# Varying an antibody Fv against an antibiotic biosynthesis monooxygenase

The starting design is an antibody Fv set against two helices and a strand of an antibiotic biosynthesis monooxygenase from Pseudomonadota. All structures and binding outcomes here are computed, and none has been tested experimentally.

Target: MIAVIATITLREHSRDAFLQRMKQLVPLVLEEEGCIEYGPYIDIDAPAGKFDQDANSVIMIERWESEAHLQAHSVAAHMQAYRQDVACWVVSVSLRVLEQA

Starting design: VH: EVQLVESGGGLVQPGGSLRLSCVASGLTLDDYLMSWVRQAPGKGLEWVSAISAKVNVTYYSDSVKGRFTISRDSSMNTLYLQMDSLRVEDTAVYFCARDEDDNPLAFLLGAMALDYWGQGTLVTVSS VL: QSVVTQPPSVSAAPGQKVTISCSGGSFNIESGYVSWYQQLPGTAPKLLIYDNNKRPSGIPDRFSGSKSGTSATLDITGLQTGDEADYYCGTVDTWFLTGVFGGGTKLTVL

Co-folded model of the target and the binder:
């Protein structure tokens, strides 16, 4: 079992549109073989300076049964469509692939 | 001694098909990400396709997606590139190359480092 | 689609230093790992640098790589006439998951 943290940095004022598109993607990903957990998260609303916060980021929290399932996910047709649809909003992505300690 | 030997190039008309082969020795193809890279006469390198280590996850450039298919036969230790619907702009020397990293996630994480190359096979597409 | 830019040519005398640049964007040079290749005339490419700044066994330390932001460089010191070749940077577009090469730089040793 592996975990994935993807930090998606978005252009100013594009996060709501991005999250709306994610609502269509998430159910398709949850149907993939080996998908245990998949969903977008944003920072909670908190006073400035109390926590690290970024109004232009979305964090994906994912769990997959194996590295092979994650690789198959990366090339799935719905993932390719998603990447095309949201590319204009995305500035950068940081990907971490994690094993249980 | 690692060696990669490409074959299957030749002259073909637009709309035709060819299958390229790359026979490996001194390495097990399944352990590495393998790529096809092409070079048109007098031009630069263009990445074409890759197949991941250990699993059959495949990647394609936009220029060949839907027309070319990368595959491998573990029993023959051979990499293939099936090229369909060939166009004049597909004319190039085609290289088979091994990625140095045997981690199957390396490409997904942004790493490509092709440390062994064949000598290439020429594909000419012309009427 | 991913674009990575190199100067078309550079030149210097034997013993001199040259720097070859490789410029891209956030999804290729910045987020990916940069490799560099030497292609001597009529031959297959040879890996010089991987993971931005690491040399494979057998590559002399007069070849060095670095990366900052969306730009990468290959430095060649102590130029020799045998270094006359085409040089390519390469990486992966981490969003679309495609390999990408720069357009290549012809090095002439005068």
């Amino acid at each position: 079992m592996i975990a994935v943290i993807a930090t998606i940095t978005l252009r100013e004022h594009s996060r709501d549109a991005f999250l709306q598109r994610m609502k269509q993607l998430v159910p398709l990903v949850l149907e993939e073989e080996g998908c245990i957990e998949y969903g977008p998260y944003i920072d909670i609303d908190a006073p400035a300076g109390k926590f690290d916060q970024d109004a232009n980021s979305v964090i994906m929290i994912e769990r997959w049964e194996s590295e092979a399932h994650l690789q198959a996910h990366s090339v799935a047709a719905h993932m390719q469509a998603y990447r095309q649809d949201v590319a204009c909003w995305v500035v950068s992505v940081s990907l971490r692939v994690l094993e249980q300690a | 001694e690692v060696q990669l030997v490409e074959s299957g190039g030749g002259l073909v008309q637009p709309g035709g098909s060819l299958r390229l082969s790359c026979v490996a020795s001194g390495l097990t193809l399944d352990d590495y990400l393998m790529s096809w890279v092409r070079q048109a006469p007098g031009k630069g390198l263009e990445w074409v396709s890759a197949i991941s280590a250990k699993v059959n996850v495949t990647y394609y450039s936009d220029s060949v997606k839907g027309r070319f298919t990368i595959s491998r036969d573990s029993s023959m230790n051979t990499l293939y590139l099936q090229m369909d619907s060939l166009r004049v702009e597909d004319t190039a020397v085609y290289f088979c190359a091994r990625d140095e990293d045997d981690n199957p996630l390396a490409f997904l994480l942004g790493a490509m480092a092709l440390d062994y190359w064949g000598q290439g096979t020429l594909v000419t597409v012309s009427s | 689609q991913s674009v990575v830019t190199q100067p078309p040519s550079v030149s210097a005398a034997p013993g001199q230093k040259v720097t070859i640049s490789c410029s891209g964007g956030s999804f290729n040079i910045e987020s990916g790992y940069v490799s560099w290749y030497q292609q001597l005339p009529g031959t297959a490419p040879k890996l010089l640098i991987y993971d931005n700044n690491k040399r494979p066994s057998g590559i002399p330390d007069r070849f060095s790589g670095s990366k900052s932001g969306t730009s990468a460089t290959l430095d060649i010191t102590g130029l020799q006439t045998g270094d006359e070749a085409d040089y390519y940077c390469g990486t992966v577009d981490t969003w679309f998951l495609t390999g990408v090469f720069g357009g290549g730089t012809k090095l002439t040793v005068l």

Heavy-chain residues carry the prefix H:, light-chain residues L:, and target residues none. Numbering is sequential along each chain.

CDR-H2 and CDR-H3 lie mainly along the helix spanning E67 to V75. In CDR-L3, L:W95 sits between the R83 helix and V90 and V93, while L:F27 of CDR-L1 covers V90 to V93. Each variant is compared with its parent, the best design so far.

## 1. H:T58→W/L:F27→H

Engineered into the parent, H:T58→W/L:F27→H greatly loosens predicted binding. Either residue at H:58 merely brushes V75. L:F27 lies against V90, V91, S92 and V93, whereas histidine only grazes the first three, probably too polar for this valine-rich surface. The framework hydrogen bond from H:K65 to Q80 also disappears.

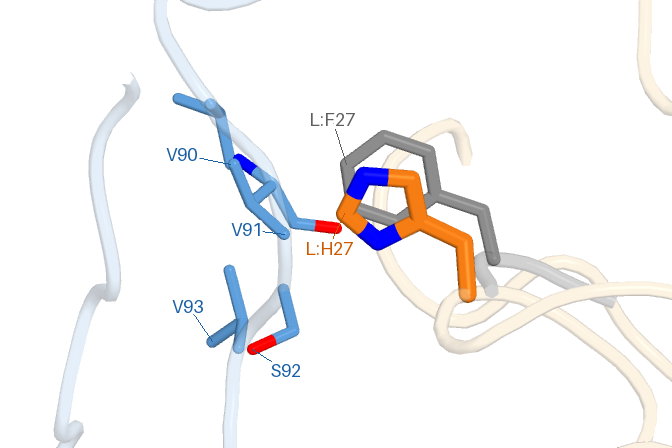
L:F27→H beside V90 to V93, with the old side chain gray, the new one orange and target residues blue. Each close-up shows one of several predicted models, with close polar atoms joined by dashes; the description keeps to bonds found in a majority of the models.

## 2. H:Y59→E/H:P104→L

The prediction for H:Y59→E/H:P104→L is reduced binding. Leucine in CDR-H3 gains a backbone hydrogen bond to Q71, which proline, lacking an amide hydrogen, cannot donate. Glutamate still touches V75, but placing a charge against valine may outweigh that gain. The H:K65 bond is again lost.

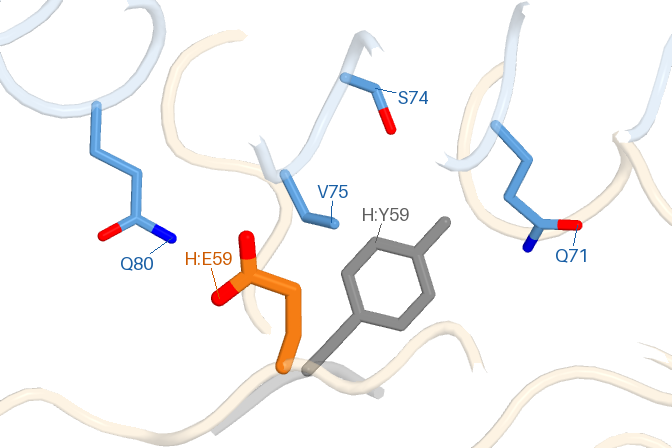
H:Y59→E with Q71, S74, V75 and Q80.

## 3. H:P104→I/H:M112→L

According to the structural model, H:P104→I/H:M112→L increases binding, and this variant becomes the parent. Where proline only skims E67 and Q71, isoleucine packs against E67 and A68 and bonds to Q71 through its backbone. H:Y59 also gains a bond to Q71. H:112 makes no lasting contact either way, so isoleucine is the likelier contributor, though the changes are not separated.

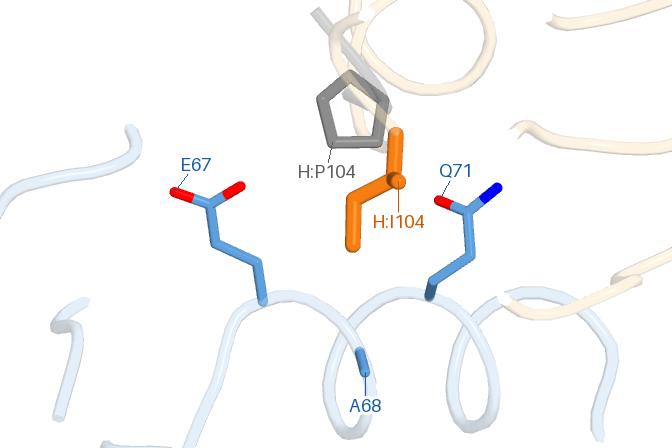
H:P104→I with E67, A68 and Q71.

## 4. H:S52→N

H:S52→N looks like a step backward in predicted binding. Both residues only brush Q71, but CDR-H3 loses contacts with A68, L70 and S74 while regaining one with Q71. The larger side chain may disturb how the neighboring loop settles.

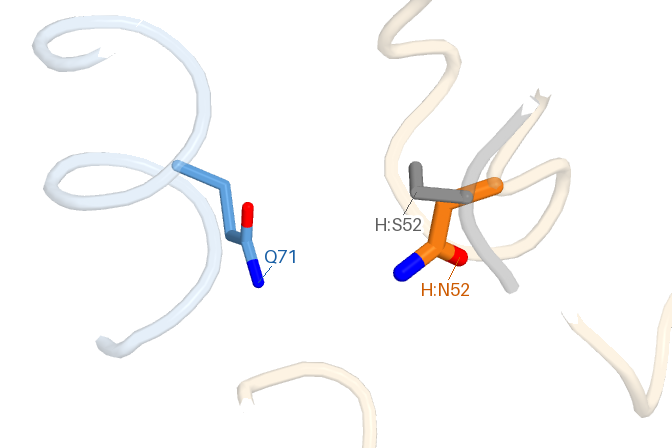
H:S52→N beside Q71.

## 5. H:V57→T/L:W95→D

For H:V57→T/L:W95→D, the interface is predicted to bind far worse, and the model cannot place the antibody reliably. In the parent, H:V57 rests on Q71 and V75, while L:W95 contacts Y82, R83, V86, V90 and V93. Replacing that large ring with a small charged group is plausibly the greater injury, but there are no dependable new contacts to check.

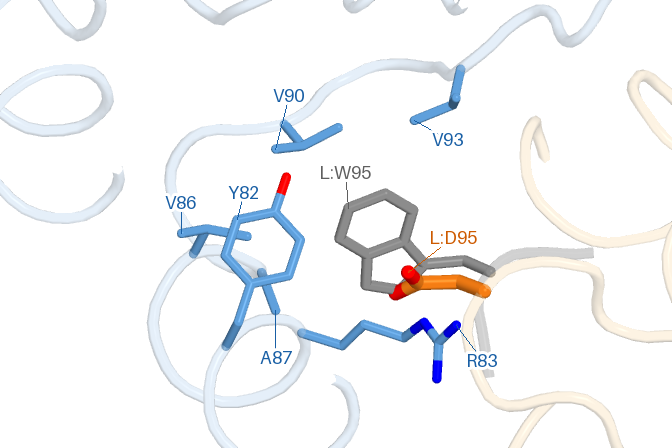
L:W95→D with Y82, R83, V86, A87, V90 and V93.

## 6. H:L33→W/H:V55→T

With H:L33→W/H:V55→T, binding is expected to be better, and both changes are carried forward. Threonine is about valine's size, but its hydroxyl turns a packing contact with Q71 into a hydrogen bond. Tryptophan in CDR-H1 just reaches Q71, which leucine does not steadily touch. H:S52 now bonds to Q71 too, and H:I104 and H:L105 pack against it. The pair appears to enclose this glutamine more fully.

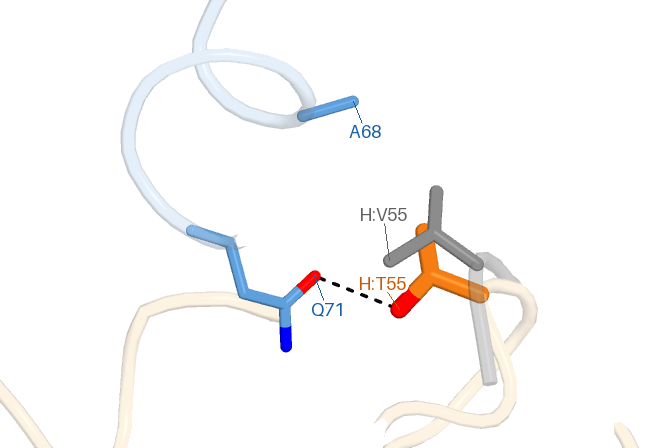
H:V55→T with A68 and Q71.

## 7. L:W95→F/L:L97→F

Introduced into the parent, L:W95→F/L:L97→F roughly preserves predicted binding and is not kept. L:F95 gives up Y82, V86 and the hydrogen bond to R83's backbone, but retains R83, V90 and V93 and adds A87. L:F97 keeps S74 and adds R83. A smaller aromatic seems acceptable at L:95, at least with this larger neighbor.

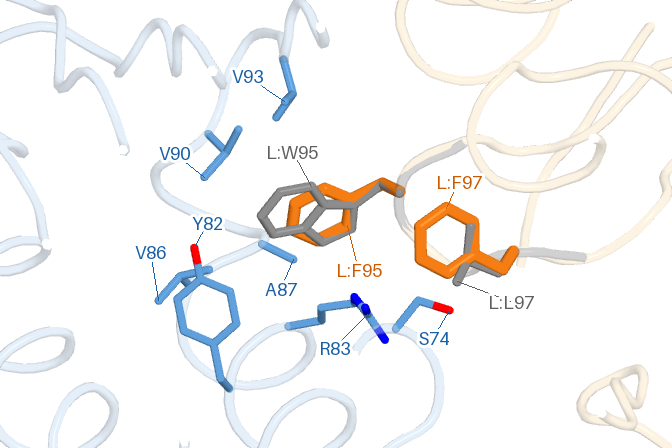
L:W95→F/L:L97→F with S74, Y82, R83, V86, A87, V90 and V93.

## 8. H:N103→K/H:I104→R

For H:N103→K/H:I104→R, the computed call is weaker binding. Lysine loses asparagine's faint contact with E67. Arginine forms salt bridges with E67 and E99, but abandons A68 and Q71, backbone bond included. The H:S52 bond goes too. Exposed salt bridges compete with water and may not repay the lost fit.

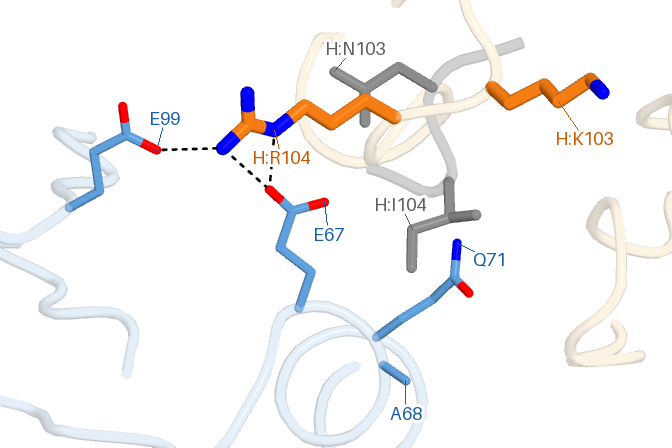
H:N103→K/H:I104→R with E67, A68, Q71 and E99.

## 9. H:I104→L

In the model, H:I104→L leaves binding essentially unaffected, so isoleucine stays. Leucine packs less against E67 and Q71 but keeps A68 and the backbone bond to Q71. Either aliphatic shape seems to serve, which points toward H:Y59→E as the liability in variant 2.

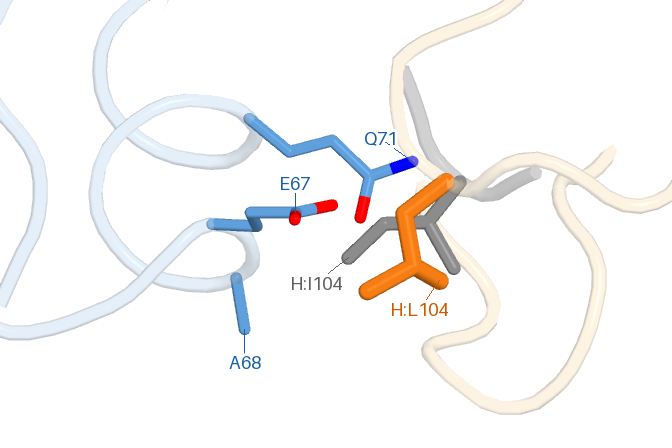
H:I104→L with E67, A68 and Q71.

## 10. L:F96→W

L:F96→W looks like an improvement in predicted binding and joins the parent. Phenylalanine lies on R83, while the larger indole also covers Q84 and A87. That broader coverage of the helix apparently outweighs losses elsewhere, including the bond from L:W95 to R83's backbone.

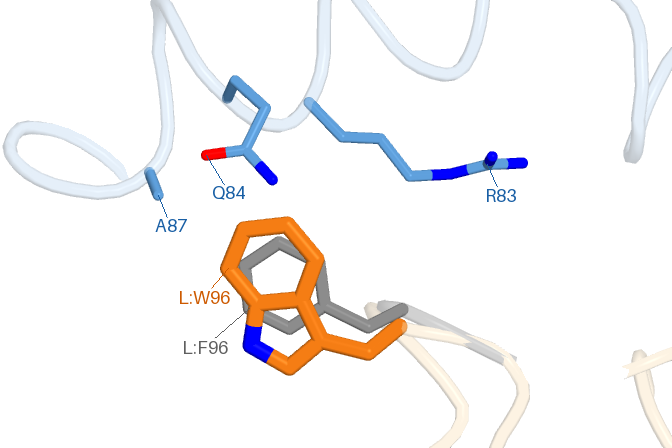
L:F96→W with R83, Q84 and A87.

## 11. H:L109→F/L:W96→F

The H:L109→F/L:W96→F interface is predicted to bind about as well as the parent, which is retained. H:109 loses its light touch on L95 and V97, and L:96 loses A87. Hydrogen bonds return between H:Y59 and Q71 and between L:W95 and R83. These may compensate, though the contacts do not settle why giving up tryptophan costs so little here.

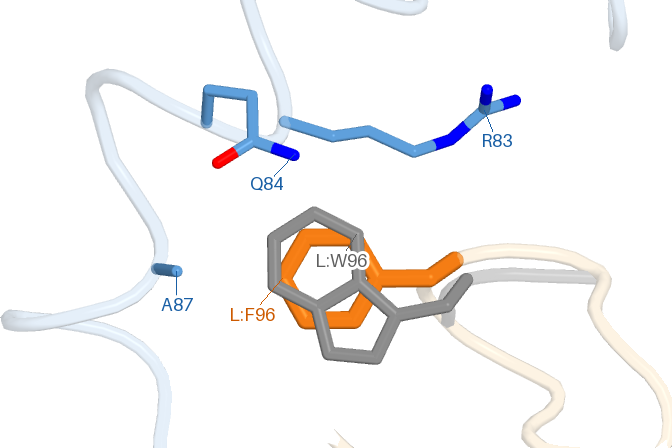
L:W96→F with R83, Q84 and A87.

## 12. H:V57→A/L:W96→P

If H:V57→A/L:W96→P is made, predicted binding is much poorer, and no trustworthy binding position emerges. Alanine offers less surface to Q71 and V75. Proline removes the indole covering R83, Q84 and A87 and may distort CDR-L3. Either could be responsible.

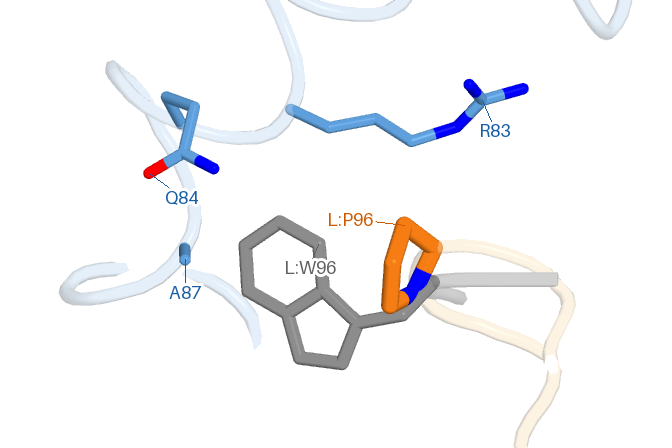
L:W96→P laid onto the parent's pose, with R83, Q84 and A87.

## 13. H:I104→H/L:L97→D

Built into the parent, H:I104→H/L:L97→D sharply weakens predicted binding. Histidine keeps the backbone bond to Q71 but no longer packs against E67 and A68. Aspartate exchanges leucine's contact with S74 for a salt bridge to R83, and L:W95 loses Y82. As in variant 8, charge pairing seems a poor trade for close packing.

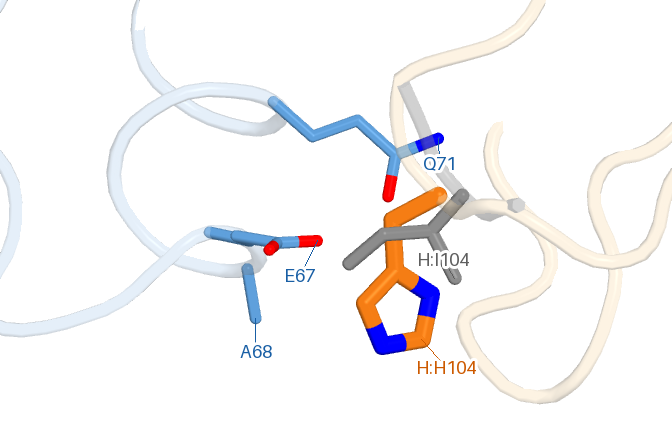
H:I104→H with E67, A68 and Q71.

## 14. H:L105→M/L:W96→Y

H:L105→M/L:W96→Y is predicted to reduce binding. Methionine keeps E67 and L70 and trades Q71 for V97. Tyrosine only skims R83, Q84 and A87, where tryptophan sits closely. Since phenylalanine does pack here, tyrosine's hydroxyl may be a poor fit, although methionine could share the blame.

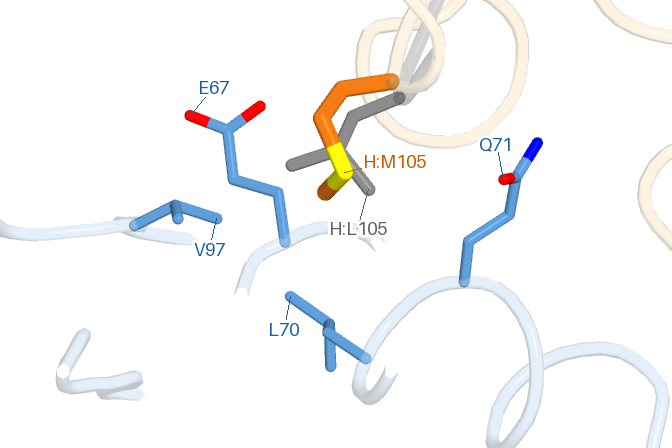
H:L105→M with E67, L70, Q71 and V97.

## 15. H:Y59→D/L:F27→V

The model has H:Y59→D/L:F27→V decreasing binding steeply. Valine loses all steady contact with V90 to V93, suggesting that hydrophobicity without reach is insufficient. Aspartate, like glutamate earlier, puts a charge against V75. Despite some new heavy-chain packing, H:S52, H:T55 and H:I104 all lose their bonds to Q71.

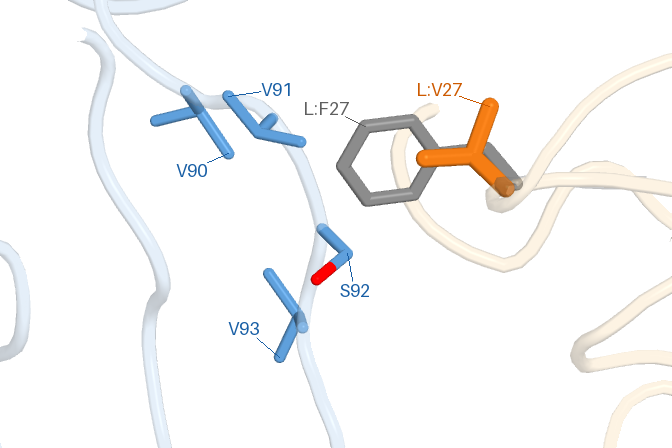
L:F27→V with V90, V91, S92 and V93.

## 16. H:I104→N/L:F27→L

H:I104→N/L:F27→L looks like a setback for predicted binding. Asparagine, like histidine, keeps the backbone bond to Q71 but loses E67 and A68. Leucine holds S92 and V93 without covering V90 and V91. Both changes shed packing, so both may contribute.

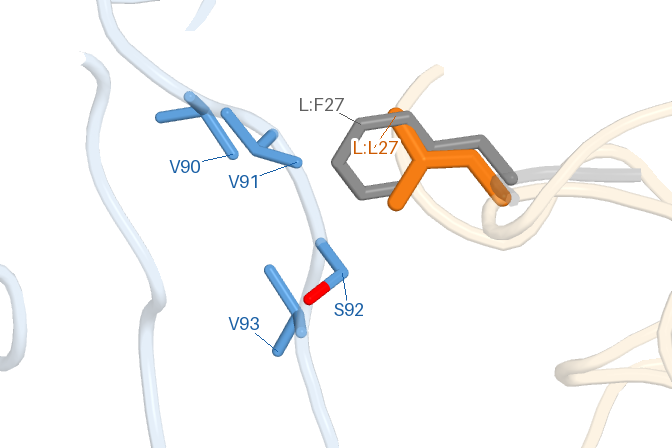
L:F27→L with V90, V91, S92 and V93.

## The best design and what the target wants

The best design is variant 10, carrying H:L33→W/H:V55→T/H:P104→I/H:M112→L/L:F96→W. Its interface is modelled with confidence, and its predicted binding is far better than the starting design's.

Final design: VH: EVQLVESGGGLVQPGGSLRLSCVASGLTLDDYWMSWVRQAPGKGLEWVSAISAKTNVTYYSDSVKGRFTISRDSSMNTLYLQMDSLRVEDTAVYFCARDEDDNILAFLLGALALDYWGQGTLVTVSS VL: QSVVTQPPSVSAAPGQKVTISCSGGSFNIESGYVSWYQQLPGTAPKLLIYDNNKRPSGIPDRFSGSKSGTSATLDITGLQTGDEADYYCGTVDTWWLTGVFGGGTKLTVL

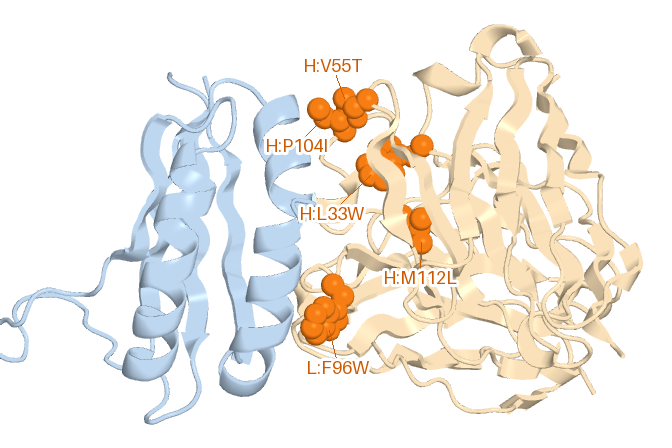
The final complex, with the target pale blue, the binder pale orange and side chains that differ from the start as orange spheres.

On the heavy chain, the predictions favor surrounding Q71 with hydrogen bonds from small hydroxyl residues at H:52 and H:55 and from the backbone of H:104, where isoleucine or leucine also packs against A68. H:V57 and H:Y59 cover V75, and H:L105 and H:L108 cover L70.

On the light chain, they favor broad aromatic surfaces: phenylalanine at L:27 over V90 to V93, tryptophan or possibly phenylalanine at L:95, and tryptophan at L:96 along R83 to A87, with phenylalanine close behind in one context. L:97 suits a hydrophobic residue against S74.

Most substitutions were tried in pairs, so individual blame is uncertain. Still, the predictions argue against acids at H:59, L:95 and L:97, smaller or polar residues at L:27, proline at L:96, polar side chains at H:104, and trading close packing for a salt bridge.